A minibinder for an Rpn family nuclease from Faecalibacillus

The surface that the binder covered was a patch of aromatic and aliphatic side chains, contributed by short helices and a strand and bordered by polar loops. It belonged to an Rpn family recombination-promoting nuclease/putative transposase from Faecalibacillus. The 65-residue binder lay against it mainly with its second and third helices.

Target sequence: MILTNNLTSDSACRTFFSNDIYFASFSNAILFDGKQVIHPERLVRYENDMSLIIDDTKSAEDKKRRRDIVVKTDVDGVCCLFSIEHQSTIDKNMVIRCGNYEMLEYLKQLKNKKLKRLVPQVIIVFYTGDKKWNTPLELNDYFDIPEELKEYVNDWKIKVVDVKEIDTSKIKDEQTRSHPRDV

Starting binder: MRRSREDREEARRELEELFEELEDADDPSDRLKSFFDMLRILSDADDEELAEDFEEWIEEFPRRR

Co-folded model of the target and the binder:
Amino acid sequence: MILTNNLTSDSACRTFFSNDIYFASFSNAILFDGKQVIHPERLVRYENDMSLIIDDTKSAEDKKRRRDIVVKTDVDGVCCLFSIEHQSTIDKNMVIRCGNYEMLEYLKQLKNKKLKRLVPQVIIVFYTGDKKWNTPLELNDYFDIPEELKEYVNDWKIKVVDVKEIDTSKIKDEQTRSHPRDV
Amino acid sequence: MRRSREDREEARRELEELFEELEDADDPSDRLKSFFDMLRILSDADDEELAEDFEEWIEEFPRRR
Repeated sequence: MILTNNLTSDSACRTFFSNDIYFASFSNAILFDGKQVIHPERLVRYENDMSLIIDDTKSAEDKKRRRDIVVKTDVDGVCCLFSIEHQSTIDKNMVIRCGNYEMLEYLKQLKNKKLKRLVPQVIIVFYTGDKKWNTPLELNDYFDIPEELKEYVNDWKIKVVDVKEIDTSKIKDEQTRSHPRDV
Repeated sequence: MRRSREDREEARRELEELFEELEDADDPSDRLKSFFDMLRILSDADDEELAEDFEEWIEEFPRRR
């Protein structure tokens, strides 16, 4: 029997997290322990055309869908990118895919001659599958590294969030600010 | 692993109740929690028709004006 819930969940998640309020509430819960660091009113949709990303082993059909939600906002006065990558099945190469996405973004940024500093990117892998995620979360787990080379081999880490393990007490609304009643 | 017709009907009922809670919630955090509960049920149910209904419900859920 072929499991079919993965593609449907992709669309629903993309629809839901396209709303800045839900994007911010989720990201604050996951990255900042529920603190209100990311503010929905400050989020700016970042243009993201994934059709230009390196073709992996998937077919051209995979390239036709926009699977990333990418936003731009400031944290402590520093412009940052945040993205949510939905996964309904385990991808054993997820570290490499995320690393590739991030590096391609920085190459894209280098085309902007006026940019003084790169804009860092945080990718959250949102996992909704039924199995416990059981493949590497960092690049160094893919290698046998000789001891004398460990200090030279670079690592890369990803953040995978399993929907079944989210602490929902950290999902909070931005505190009600006193909005002057405008007339 | 597929379940009986009764189990499928129960999962659908639970999803419909959660979607009503999502629609009726005043606070975004409660809507997000309901959304995650729906995803958990879909993960266990492994039912193509139910997953398609879920997508339609979420896509038709109105955005804030």

Nothing was measured in a lab: the structures were predicted, and each effect was judged by the prediction model's score for the interface. Every round made replacements in the template, meaning the best binder so far, and was compared with it.

1. D27→F + A51→M + R64→K left predicted binding about the same. The binder's loop position 27 shed a charge that had sat near the target's like-charged D173, and M51 reached the target's S9 as well as T8. Position 64 had no lasting contact either way. These peripheral changes were not kept.

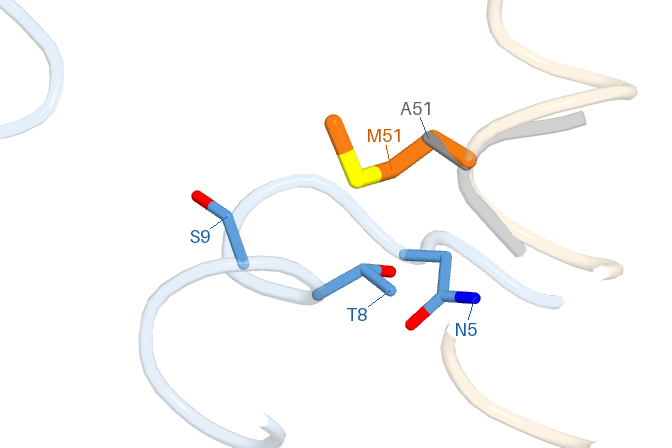
A51→M beside the target's N5, T8 and S9, with the old side chain gray, the new one orange and target residues blue, as in all the close-ups. Throughout, dashed lines are the polar contacts of just the one model drawn; the text counts only contacts that most of the models share.

2. S29→N + E55→R + I58→F was predicted to weaken binding greatly. In the binder's second helix, N29 lacked serine's hydrogen bonds to the target's D173. In the third, R55 no longer hydrogen-bonded to the target's S11, and the bulkier F58 left A12 and T15 for F16. Any of these could have contributed.

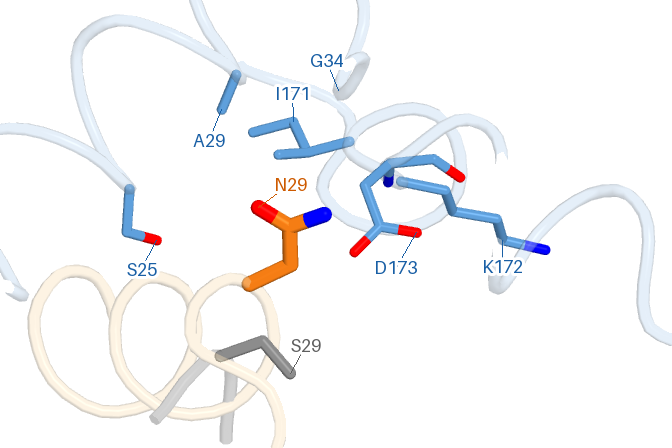
S29→N with the target's S25, I171, K172 and D173.

3. With S29→M + F35→Y + R40→K, the design was far inferior by the score. The model could not place it reliably, so its contacts were unknown. The original side chains had hydrogen-bonded to the target's D173, rested on C13 and F16, and hydrogen-bonded to the V163 backbone, respectively.

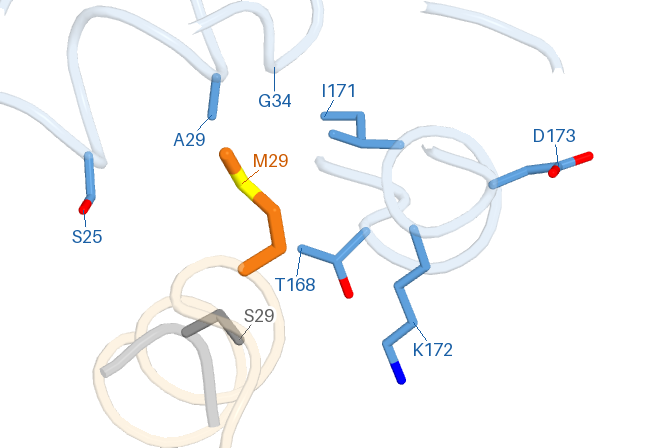
S29→M near the target's I171, K172 and D173.

4. R2→K + F35→Y was also predicted to weaken binding sharply, again without a dependable structure. Since the binder's R2 had no regular contact, Y35 was the likelier cause. Its hydroxyl may have lacked room or a polar partner against the target's C13 and F16.

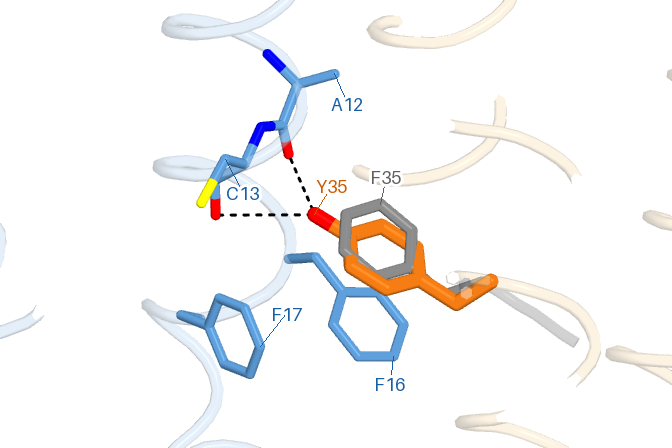
F35→Y among the target's A12, C13, F16 and F17.

5. I58→M + F61→L proved far inferior by the score. M58 traded the target's A12 and T15 for F16, and L61 gave up a faint contact with Y22. The binder shifted, losing its hydrogen bonds to the target's D173. Compact, branched isoleucine may have seated the third helix better than flexible methionine.

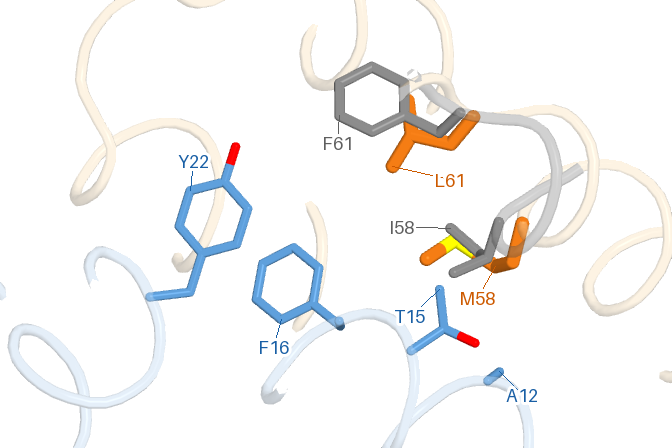
I58→M and F61→L with the target's A12, T15, F16 and Y22.

6. For R40→D + E55→L, the prediction was much weaker binding. D40 formed a salt bridge with the target's K164 but lost arginine's hydrogen bond to the V163 backbone. L55 lay against the target's T8, S11 and A12 but could not hydrogen-bond through its side chain. The bonds to D173 went too, and the new charge pair apparently did not compensate.

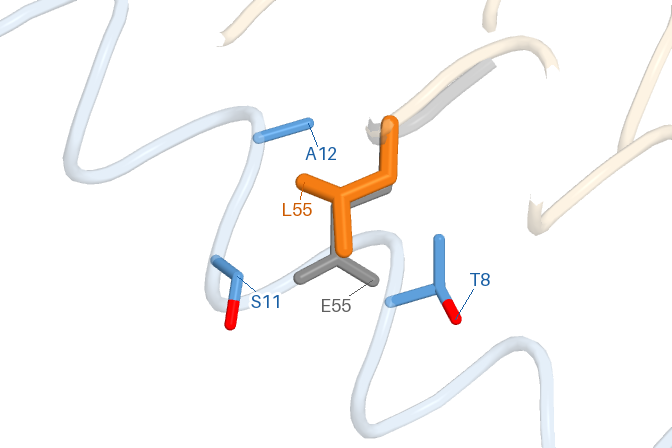
E55→L beside the target's T8, S11 and A12.

7. F35→K + L39→Q was predicted to weaken binding severely and yielded no trustworthy placement. Together, the binder's F35 and L39 had covered the target's C13, F16, F126 and T128. Burying a charge and an amide there would probably have meant stripping away their water for little return.

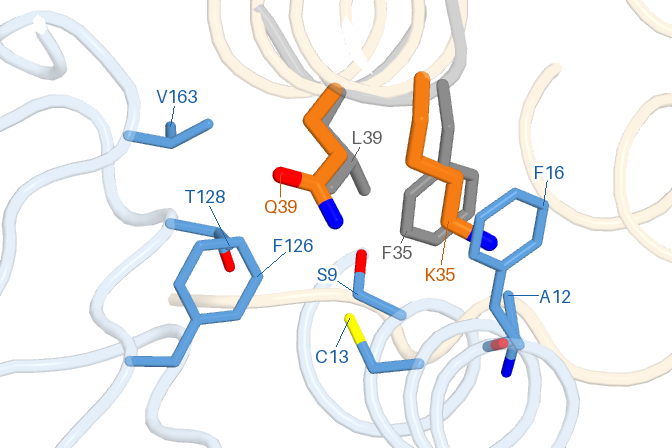
F35→K and L39→Q, laid onto the template's pose, with the target's C13, F16, F126 and T128.

8. S34→Y + D46→Q + E59→Q was predicted to strengthen binding, and this design became the template. The binder's loop residue Q46 settled against the target's D130, where a neutral amide plausibly fitted better than another acid. Q59 kept the hydrogen bond to the target's S11 and added one to T15. Y34, like the serine before it, made no persistent contact. The gain could not be assigned to any single replacement.

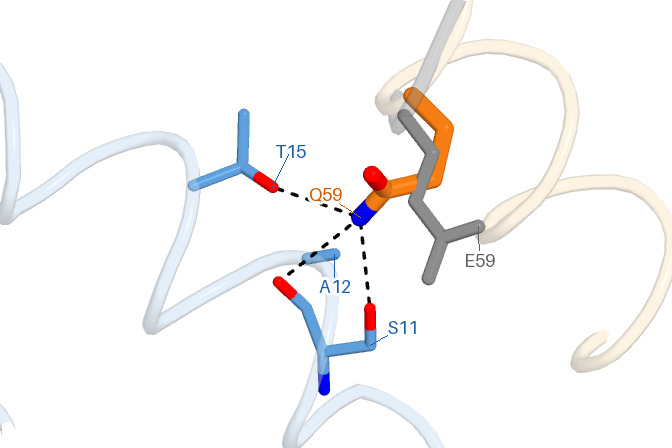
E59→Q with the target's S11, A12 and T15.

9. By the score, E48→I + F61→R was far inferior to the new template. The binder's E48 had only grazed the target's T4, whereas F61 had been resting on F16. Neither new side chain held a contact, and the binder shifted, losing other nonpolar contacts with the target's F16, F17 and V163. Replacing the aromatic ring with a charge seemed the likelier problem.

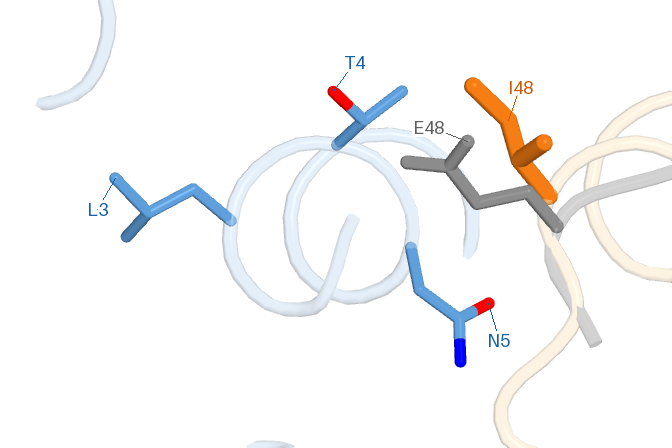
E48→I near the target's L3, T4 and N5.

10. L32→K + L42→I + A51→I was predicted to weaken binding drastically, with no reliable model of the complex. The binder's L32 had nestled among the target's F16, Y22, S25, F26 and I171, while L42 only brushed S9 and A51 touched T8. A charge in that largely hydrophobic pocket was the main suspect.

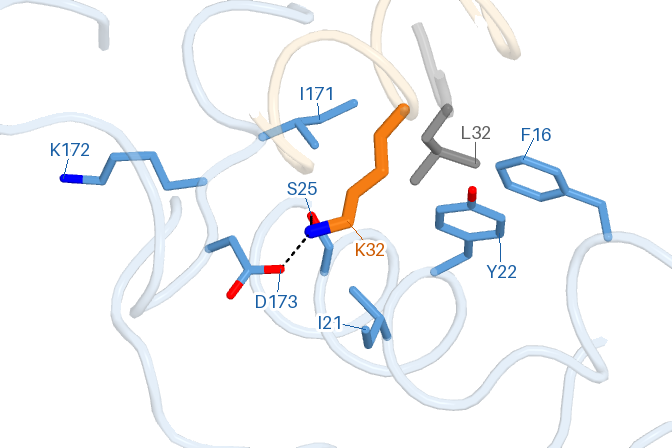
L32→K with the target's F16, Y22, S25 and I171.

11. S43→R + E48→I + E55→Q came out far inferior by the score. The small S43 had hydrogen-bonded to the target's backbone at T128, G129 and D130. Arginine exchanged those bonds for a salt bridge with D130 and brought its charge close to the target's positive K164. Q55 hydrogen-bonded to the target's S11 in place of the S9 backbone, and I48 leaned on T4. Losing serine's close fit may have mattered most.

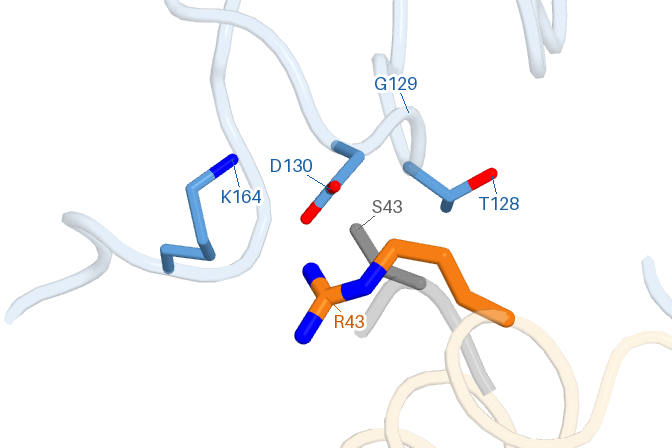
S43→R against the target's T128, G129, D130 and K164.

12. Much weaker binding was predicted for F36→Y + S43→K. The binder's F36 had filled a pocket lined by the target's F17, F26, F126, V163, I166 and I171. In the shifted complex, Y36 lay toward T128, V163 and K164 instead, suggesting that the pocket did not accommodate the hydroxyl. K43 lost serine's backbone bonds and found no stable partner.

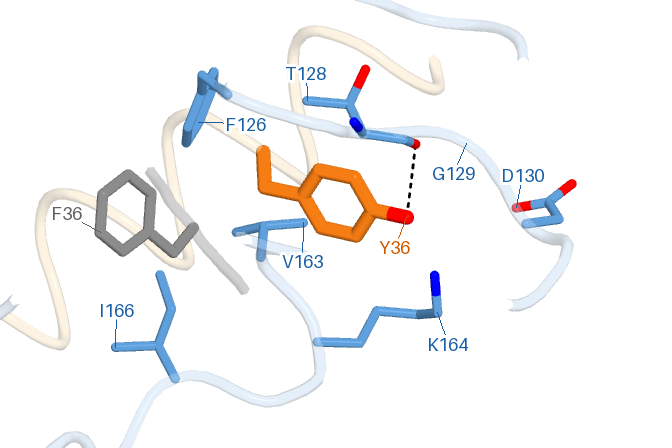
F36→Y with the target's F126, T128, V163, K164 and I166.

13. S29→G + R40→L was predicted to weaken binding, though less steeply. G29 lost the hydrogen bonds to the target's D173 and only skimmed I171, and glycine also tends to destabilize helices. L40 still lay against the target's V163 and K164 but could not supply the backbone hydrogen bond.

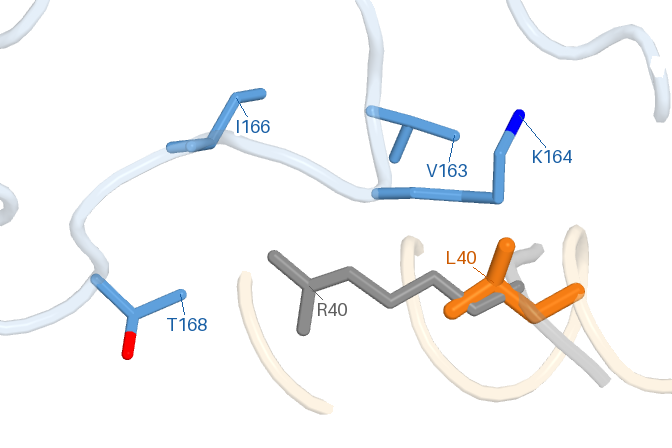
R40→L beside the target's V163, K164 and I166.

14. The score rated S29→N + E55→L + I58→M far inferior. N29 hydrogen-bonded to the target's S25 rather than D173, and L55 lost the bond to the S9 backbone. M58 kept only the target's F16, leaving A12 and T15, and the neighboring Q59 lost its bond to S11. The third helix again seemed poorly seated.

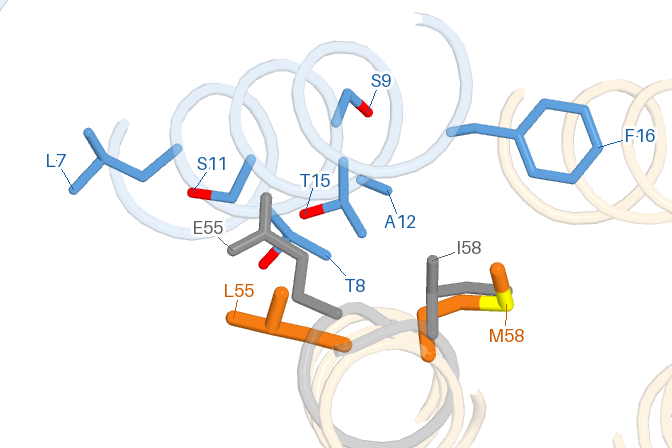
E55→L and I58→M with the target's T8, S11, A12, T15 and F16.

15. E48→A + Q59→E made little difference to predicted binding, and the template stayed. A48 dropped a marginal contact with the target's T4, while E59 kept the hydrogen bond to S11 but not the one to T15. This suggested that Q59 alone did not explain the gain in round 8.

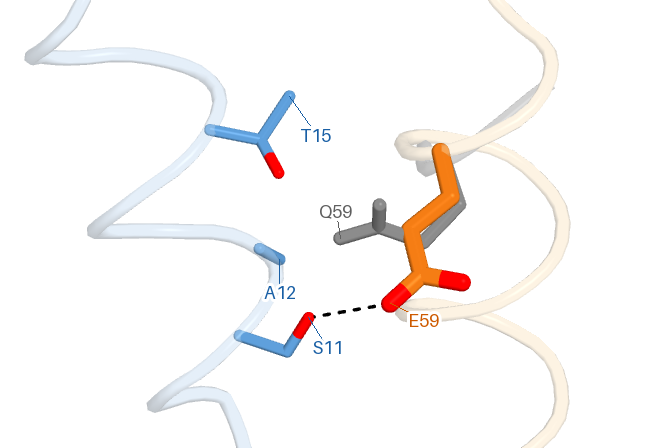
Q59→E with the target's S11, A12 and T15.

16. R31→H + F36→L was superior by the score and became the template. H31 preserved arginine's hydrogen bond and packing with the target's Y22. The smaller L36 touched only the target's F126, V163 and I166, but the binder's L32 and F35 picked up F17, and R40 gained a hydrogen bond to the I166 backbone. Leucine may have let its neighbors settle closer, although neither replacement was tried alone.

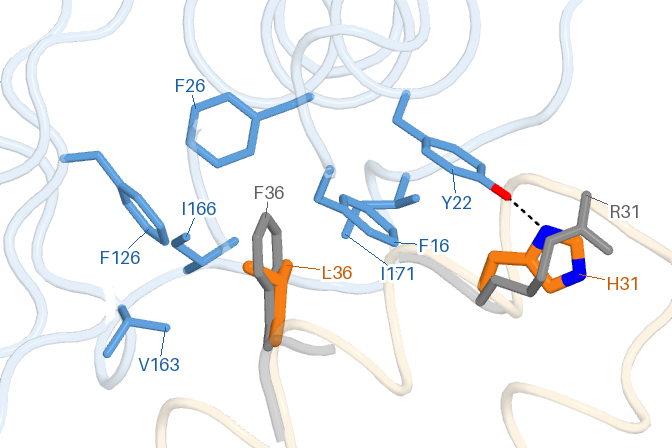
R31→H and F36→L with the target's Y22, F26, F126, V163 and I166.

17. R40→Q + A51→I + R65→Q was on a par with the template by the score and was not adopted. Q40 kept both hydrogen bonds to the target's V163 and I166 backbone, suggesting that a long donor sufficed without a charge. I51 added the target's T8 to its L7 contact, and the binder's last residue stayed peripheral. The binder's S29 lost its bonds to the target's D173, so these appeared dispensable here.

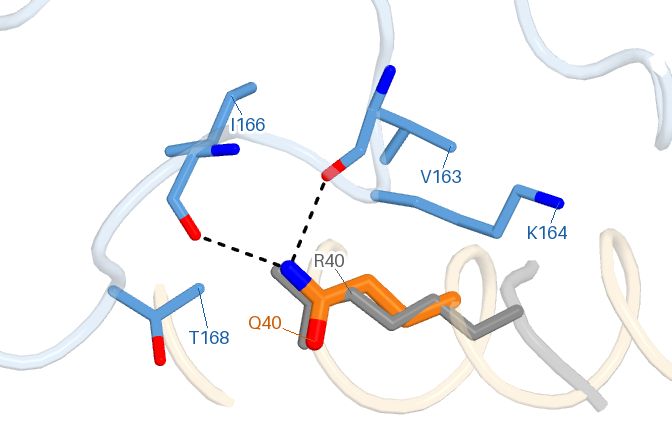
R40→Q beside the target's V163, K164, I166 and T168.

18. L32→R + A51→V + Q59→E was predicted to weaken binding heavily. R32 lost leucine's contacts with the target's F16, F17, S25 and I171 and ended up near the like-charged K170. The binder shifted, with V51 moving from the target's L7 to T8 and E59 lacking glutamine's hydrogen bonds. Positions 51 and 59 had tolerated changes in other rounds, which pointed to the charge at 32.

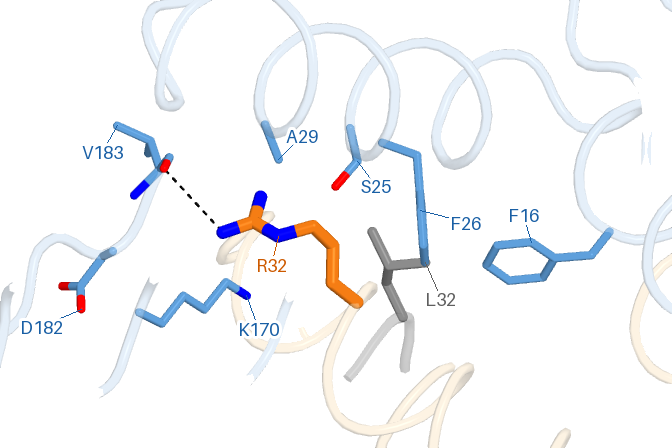
L32→R with the target's F16, S25, F26 and K170.

The best design was the template from round 16, carrying R31→H + S34→Y + F36→L + D46→Q + E59→Q. It was predicted to bind more strongly than the starting binder, with a confidently modelled interface.

Final binder: MRRSREDREEARRELEELFEELEDADDPSDHLKYFLDMLRILSDAQDEELAEDFEEWIQEFPRRR

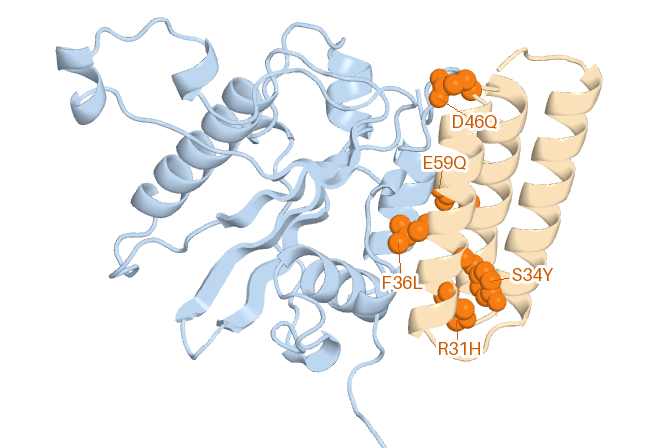
The final complex, with the target pale blue, the binder pale orange and the side chains that differ from the start as orange spheres.

Because replacements always came in groups, the preferences at single positions remained inferences. Above all, the predictions favored a nonpolar face on the binder's second helix: L32, F35, L36 and L39 over the target's C13, F16, F17, F26, F126 and V163. Designs that put a charge or polar group at these positions, even a tyrosine hydroxyl, all fared much worse.

Around that core, the predictions favored hydrogen bonds to the target's backbone, from a long donor such as arginine or glutamine at binder position 40 and a small serine at 43. Histidine or arginine at 31 suited the target's Y22, and neutral Q46 sat beside its D130. Every design that replaced the binder's S29 lost ground, although its bonds to D173 did not seem essential. On the third helix, the favored residues were E55 along the target's S9 to A12 and branched I58 against A12, with F61 retained. Binder positions 27, 51 and 59 looked more forgiving.

The changes to avoid, by these predictions, were polar groups in the core, long basic side chains at 43, methionine or phenylalanine at 58, and salt bridges gained at the expense of backbone hydrogen bonds.